An isoleucine on a helix near the C-terminus marks the spot where both chains of this antibody Fv meet its target, the anti-sigma factor antagonist from Leptospira. Every structure and outcome here comes from computation, with no measured affinity behind it.

The target: MSGKERVVISLNYEVLNGDHENLRAFLNSHLEGSPSLVVLDLQEVQVLTSIALGALVAFANRLRSQGTRLETVNVSPKLLEIIKIVSLDQTLGIR

The starting Fv: VH: EVQLVQSGAEVKKPGESLKISCKGSGYTFAYYSIGWVRQMPGKGLEWMGIIYLLSSNIRYSPSFQGQVTISADKSISTAYLQWSSLKASDTAMYYCARIDAGRIGLNAFDYWGQGTLVTVSS VL: QSVLTQPPSVSGAPGQRVTISCTGSSSNTESFYDVHWYQQLPGTAPKLLIYGDDERPSGVPDRFSGSKSGTSASLAITGLQSEDEADYYCQSLLRRSGVHVFGGGTKLTVL

The predicted pose of the binder on its target:
Amino acid sequence: MSGKERVVISLNYEVLNGDHENLRAFLNSHLEGSPSLVVLDLQEVQVLTSIALGALVAFANRLRSQGTRLETVNVSPKLLEIIKIVSLDQTLGIR
Amino acid sequence: EVQLVQSGAEVKKPGESLKISCKGSGYTFAYYSIGWVRQMPGKGLEWMGIIYLLSSNIRYSPSFQGQVTISADKSISTAYLQWSSLKASDTAMYYCARIDAGRIGLNAFDYWGQGTLVTVSS
Amino acid sequence: QSVLTQPPSVSGAPGQRVTISCTGSSSNTESFYDVHWYQQLPGTAPKLLIYGDDERPSGVPDRFSGSKSGTSASLAITGLQSEDEADYYCQSLLRRSGVHVFGGGTKLTVL
Repeated sequence: MSGKERVVISLNYEVLNGDHENLRAFLNSHLEGSPSLVVLDLQEVQVLTSIALGALVAFANRLRSQGTRLETVNVSPKLLEIIKIVSLDQTLGIR
Repeated sequence: EVQLVQSGAEVKKPGESLKISCKGSGYTFAYYSIGWVRQMPGKGLEWMGIIYLLSSNIRYSPSFQGQVTISADKSISTAYLQWSSLKASDTAMYYCARIDAGRIGLNAFDYWGQGTLVTVSS
Repeated sequence: QSVLTQPPSVSGAPGQRVTISCTGSSSNTESFYDVHWYQQLPGTAPKLLIYGDDERPSGVPDRFSGSKSGTSASLAITGLQSEDEADYYCQSLLRRSGVHVFGGGTKLTVL
């Protein structure tokens, strides 16, 4: 492995409320080291927009196609309930 | 401009099958959910079910489970509602509506189709 | 019978204030998320009027307002106008079952 084994991406509203392409670029910039595990940290996030959620799912699907593991951590109880209702908890690797 | 355009009115006989459509435009269709709502003549709104397009998961109202099938084709931005065998009591207006997941936890129907009138006469 | 109970009708004269209640059934122990309100003018599709208990979408006049306290939500309309004559529905998501529910609807008549 020529890069980081584990990468943590801390999400906040500055990034999540930006335009969709900027968010996708931000997420993908963390993959330059070819990590084996990506961790999404939602500690600062209580609400997701459909645009943000769609970008996160697209990112998750990209990681899966590359054989890269994804975990999502520090999800608030309210947000976790909604993620489960829409059946995205496995897709986002909720821990 | 977000639009949901539904297929045209239908006149059917009991026992016939039917599939009506709801085409979304002006937004990223696959990122949003589509719910279906029945309104019987002179009655209120009844939630029938929803397809969560990001997960492809479908959830039905207990009252409609086994009565209809909800589906979608993301490649043409279209959701469907279908019956295998219509009854006269299926006579109603049927709306599709987008769930605004712009704030997860709000679950509001922010844009509505124009409705599809289905008439089933014996 | 709906999990969300609304009065079947309300009425008011032009310029008056009316309120429409939306109350969780006493037999239902399942909590619900935010309450949303829809206006359905005669012969038209429903339109989102209030979301997230008290937020107005762009283009909805500020004479429409929502509130929620406990298991009860309320839509208030001030400065009542003849074009407000419509059916009004509350809606929410049941937290445990993940089922969307509409109230039974309220017919508003402008006298």

Numbering runs sequentially along each chain, which makes that isoleucine I85. Antibody residues are marked heavy-chain or light-chain, and unmarked residues are the target's.

If heavy-chain Y31D is engineered into the starting Fv, the target is predicted to find it much the same partner. This CDR-H1 tyrosine hydrogen-bonds to H20 and lies against H20, I51 and G54. Aspartate only grazes S50, I51 and G54, and a bond from the heavy-chain A101 backbone to S50 also goes. The contacts don't explain why these losses cost so little. The start remains the running best.

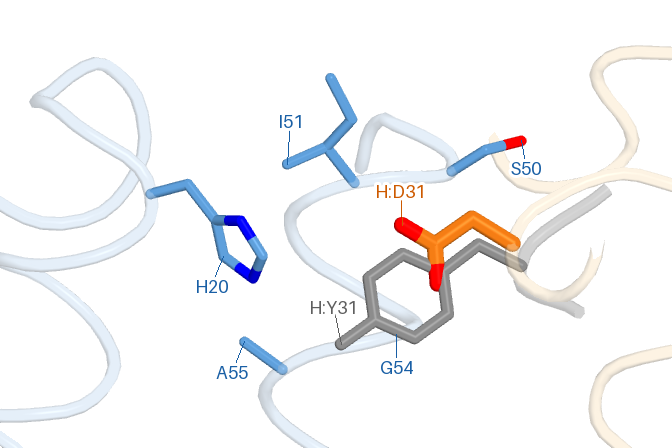
Heavy-chain Y31D, with the old side chain gray, the new one orange, and target H20, S50, I51, G54 and A55 blue. Dashes in these pictures mark polar contacts in a single prediction; a bond that most other predictions lack is treated as absent in the text.

With heavy-chain L54Y present, the modelled hold on the target loosens sharply. The CDR-H2 leucine nestles among L53, G54, V57 and L88, whereas the mutant cannot be placed on the target with confidence. That hydrophobic hollow probably has too little room for a rigid ring, and the leucine stays.

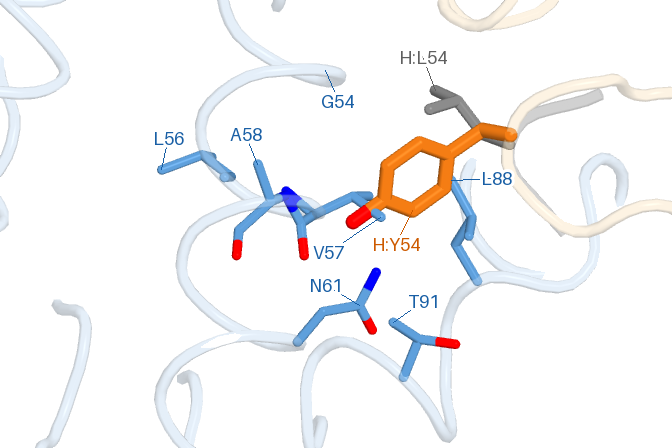
Heavy-chain L54Y laid onto the earlier design's pose, near target G54, V57, A58 and L88.

Introduced into CDR-H1, heavy-chain Y32F is about neutral for predicted binding. Either ring rests against S50, which suggests the hydroxyl adds little. The running best is unchanged.

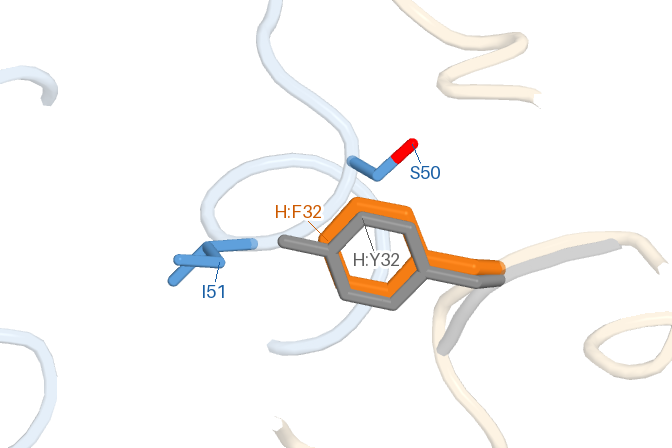
Heavy-chain Y32F beside target S50 and I51.

If light-chain G98A is built in, the target is expected to find the Fv a tighter partner. The CDR-L3 glycine makes no lasting contact, while alanine reaches I85. Its methyl presumably buries a little more of that nonpolar side chain and may also steady the loop. This mutant becomes the running best.

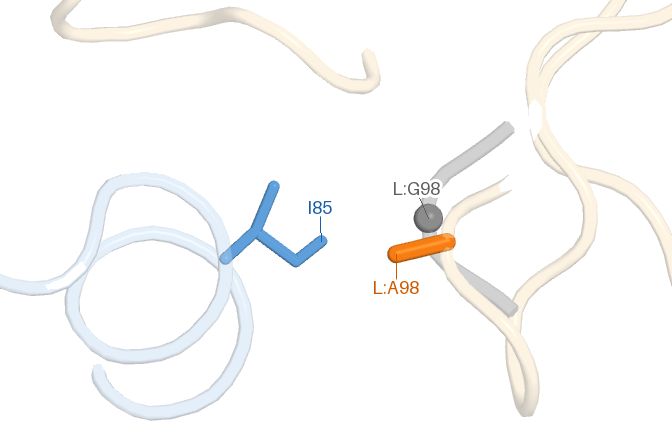
Light-chain G98A beside target I85.

Provided light-chain Y33F is present, the computed hold tightens. The CDR-L1 tyrosine hydrogen-bonds to E81 and leans on I85. Phenylalanine gives up the bond and lies against both residues, while heavy-chain Y52 loses a contact it had with I85. A purely nonpolar ring seems to suit this spot, perhaps because an exposed glutamate is as well served by water as by a hydroxyl. The swap is carried forward.

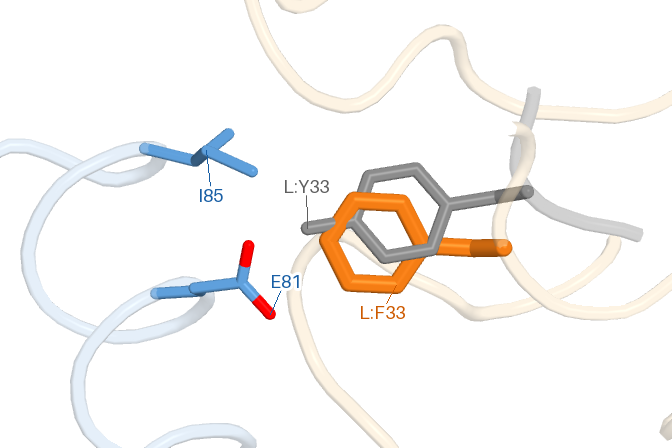
Light-chain Y33F with target E81 and I85.

Introduced together, heavy-chain Y32D+Y52F are a large setback for predicted binding. Heavy-chain Y32 covers S50 and I51 in the running best, but aspartate hardly reaches S50. In CDR-H2, the new phenylalanine keeps the tyrosine's contact with V86 and adds I85. Trading a ring for a charge beside I51 looks the likelier cause, though neither swap is tested alone. Both are dropped.

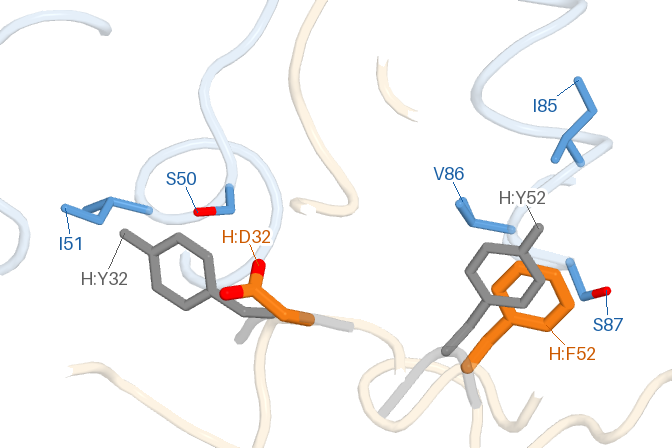
Heavy-chain Y32D+Y52F with target S50, I51, I85, V86 and S87.

If heavy-chain N57L+N107F is engineered in, the target is predicted to find a far tighter partner. In CDR-H2, leucine gives up the asparagine's hydrogen bond to S87 but sits against both V86 and S87. In CDR-H3, phenylalanine replaces an asparagine that had no stable contact and covers I85 and V86. Nearby, heavy-chain I104 gains a backbone-to-backbone hydrogen bond with L48 and contacts with L48 and L79, although light-chain A98 eases away from I85.

The likely gain is fuller burial of the hydrophobic end of that helix, along with a better-seated CDR-H3. The credit belongs to the pair, and both join the running best.

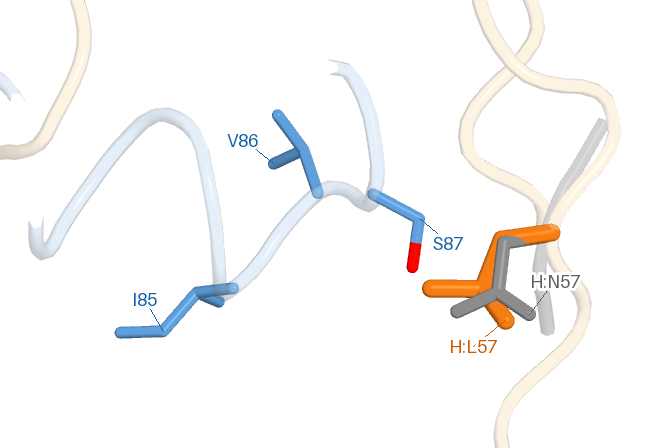
Heavy-chain N57L with target I85, V86 and S87.

With heavy-chain I104R + light-chain R95G in place, the modelled hold loosens greatly. Heavy-chain I104 pairs its backbone with L48 and tucks among L48, T49, S50, L53, L79 and I82, whereas arginine merely skims V47. The glycine in CDR-L3 forfeits a salt bridge to E81. Heavy-chain L57 also leaves V86, and new contacts from heavy-chain D100 to S50 and heavy-chain F107 to I82 do not compensate. A charge probably fits that largely nonpolar pocket poorly, but its cost cannot be separated from the lost bridge. Neither swap is kept.

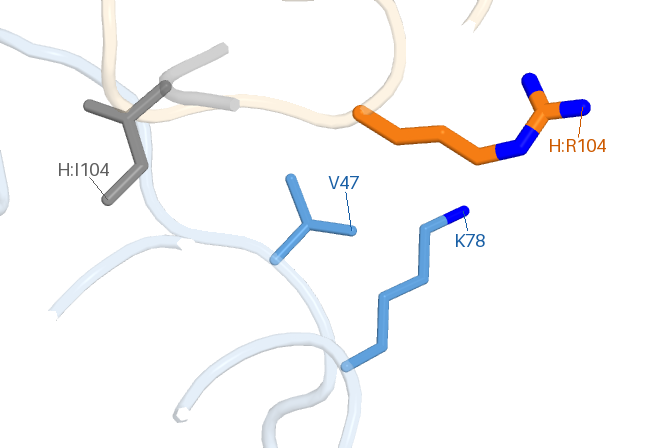
Heavy-chain I104R near target V47 and K78, with the old binder laid onto the new pose.

Introduced into the running best, heavy-chain S55N+D100T is a setback for computed binding. The CDR-H2 serine hydrogen-bonds to the V86 backbone and fits against S87 and L88. Asparagine bonds to the backbones of both V86 and S87, but packs only against L88. The CDR-H3 position just brushes S50 as either aspartate or threonine. Meanwhile heavy-chain L57 loses S87 and heavy-chain I104 loses S50, so poorer packing may outweigh the extra bond. The pair is set aside.

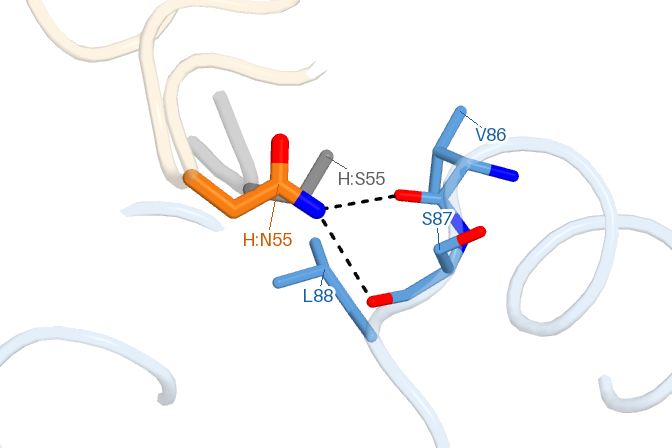
Heavy-chain S55N with target V86, S87 and L88.

If heavy-chain T28Y is built in, the target is expected to find an essentially unchanged partner. The CDR-H1 threonine scarcely meets I51, while tyrosine hydrogen-bonds to H20 and rests on H20 and I51. The contacts don't show why that brings no gain, and the threonine stays.

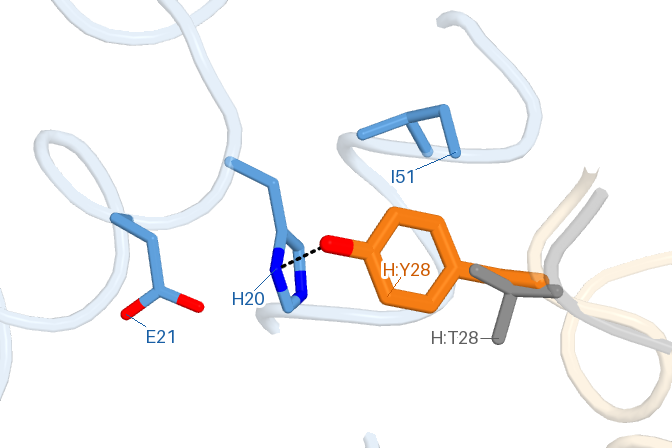
Heavy-chain T28Y with target H20, E21 and I51.

When heavy-chain Y31N+R103Y is present, the predicted hold loosens. Asparagine loses the hydrogen bond to H20 and the ring's close fit to H20, I51 and G54. In CDR-H3, arginine lies along V47, while its replacement only grazes L48. Since aspartate at heavy-chain 31 was tolerated, suspicion falls on the CDR-H3 swap, but that was a different residue in a different background. The running best stands.

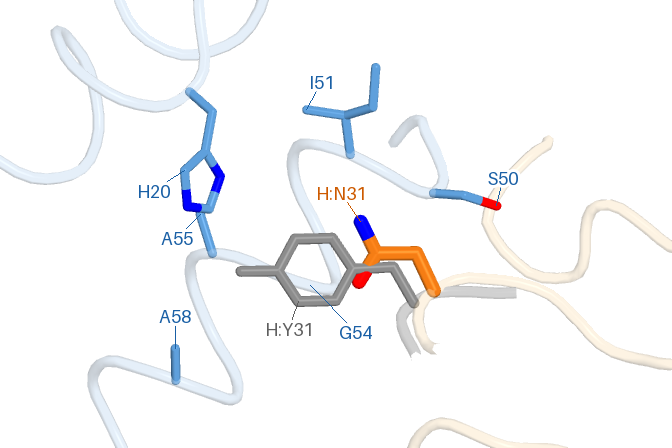
Heavy-chain Y31N near target H20, S50, I51 and G54.

Introduced side by side, heavy-chain L54W+S55T are a severe setback for modelled binding. Tryptophan keeps L53 and L88 and reaches V86, but loses G54 and V57. Threonine holds only L88, without the serine's bond to the V86 backbone, and heavy-chain L57 slips off V86. As with tyrosine at heavy-chain 54, a bulky ring may not fit, though the missing bond could also matter. Neither swap goes forward.

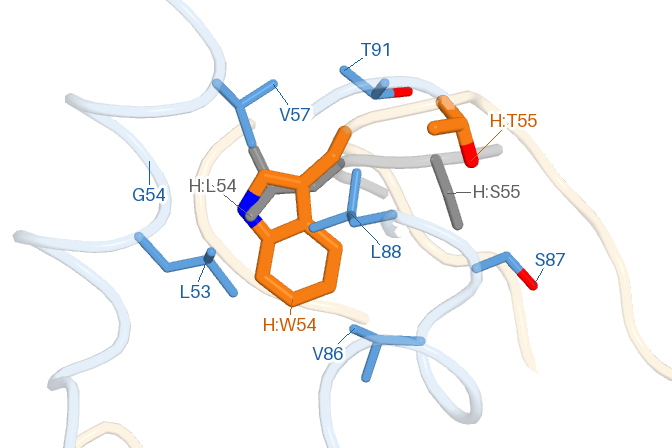
Heavy-chain L54W+S55T among target L53, G54, V57, V86, S87 and L88.

If heavy-chain R103L + light-chain A98G is engineered in, the target is predicted to find a far looser partner. Leucine keeps the arginine's contact with V47, adds L48, L79 and I82, and takes over the backbone pairing with L48. Heavy-chain I104 loses that pairing and its packing against L48 and S50, while the light-chain glycine gives up a faint touch on I85. Heavy-chain D100 gains a bond to S50, and heavy-chain F107 and light-chain F33 both reach I82.

The leucine seems to compete with its neighbour for one pocket, but the mutant also undoes an earlier favorable swap, so either could contribute. Both are dropped.

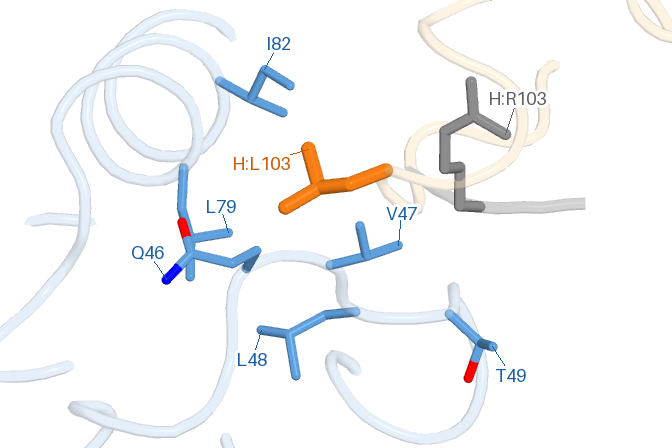
Heavy-chain R103L near target V47, L48, T49, L79 and I82.

Provided heavy-chain T28S is the only swap, the computed hold stays about level. Serine, like threonine, makes only glancing contact with I51, consistent with a tolerant position at the rim. The running best is retained.

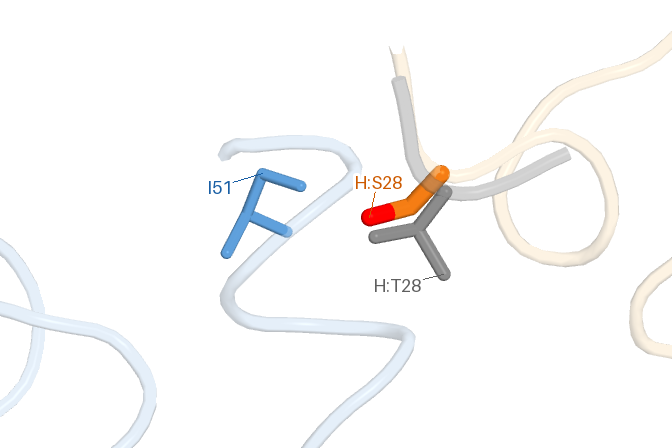
Heavy-chain T28S beside target I51.

Introduced into CDR-H2, heavy-chain Y52M is a large setback for predicted binding. Methionine still meets V86, as tyrosine does, but heavy-chain L57 loses V86 and heavy-chain I104 loses both its backbone bond and its packing with L48. A new bond from heavy-chain D100 to S50 does not make up for this. The ring may brace the neighbouring loops in a way a flexible side chain cannot, and it stays.

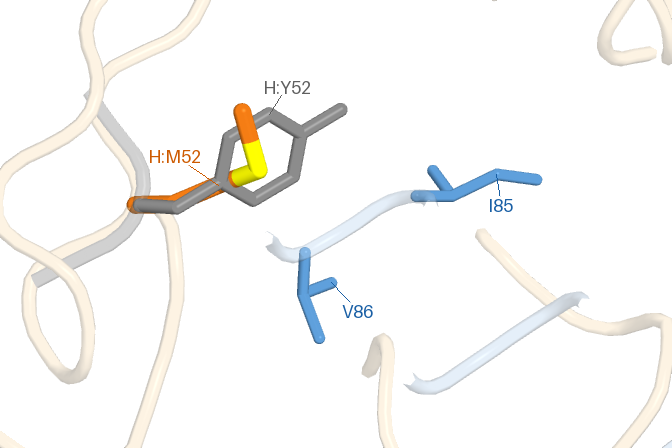
Heavy-chain Y52M with target I85 and V86.

The best design overall carries heavy-chain N57L+N107F and light-chain Y33F+G98A. It is predicted to bind far better than the start, with a confidently modelled interface.

Its sequence: VH: EVQLVQSGAEVKKPGESLKISCKGSGYTFAYYSIGWVRQMPGKGLEWMGIIYLLSSLIRYSPSFQGQVTISADKSISTAYLQWSSLKASDTAMYYCARIDAGRIGLFAFDYWGQGTLVTVSS VL: QSVLTQPPSVSGAPGQRVTISCTGSSSNTESFFDVHWYQQLPGTAPKLLIYGDDERPSGVPDRFSGSKSGTSASLAITGLQSEDEADYYCQSLLRRSAVHVFGGGTKLTVL

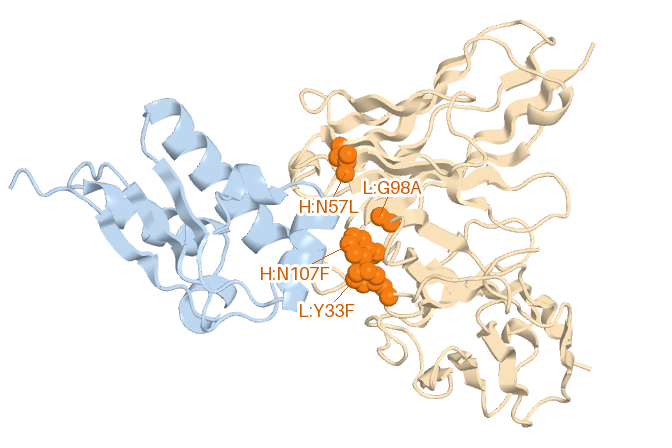
The final complex, with the target pale blue, the Fv pale orange, and side chains that differ from the start as orange spheres.

The predictions favor a binder that covers I85 and V86 with nonpolar side chains: leucine at heavy-chain 57 together with phenylalanine at heavy-chain 107, an aromatic ring at heavy-chain 52, and light-chain F33 and A98 alongside light-chain L93. They also favor branched aliphatic residues in two hollows, heavy-chain L54 between L53, V57 and L88, and heavy-chain I104 beside L79 and I82 with its backbone paired to L48.

Around this core, the favored design keeps a ring at heavy-chain 32 over S50, heavy-chain R103 along V47, the small heavy-chain S55 bonded to the V86 backbone, and light-chain R95 bridged to E81, though evidence that these matter comes only from paired swaps. Heavy-chain 28, and perhaps 31, can vary. The changes to avoid appear to be bulky rings at heavy-chain 54, a flexible chain at heavy-chain 52, charges at heavy-chain 32 or 104, and any swap that gains contacts by pulling heavy-chain I104 off L48.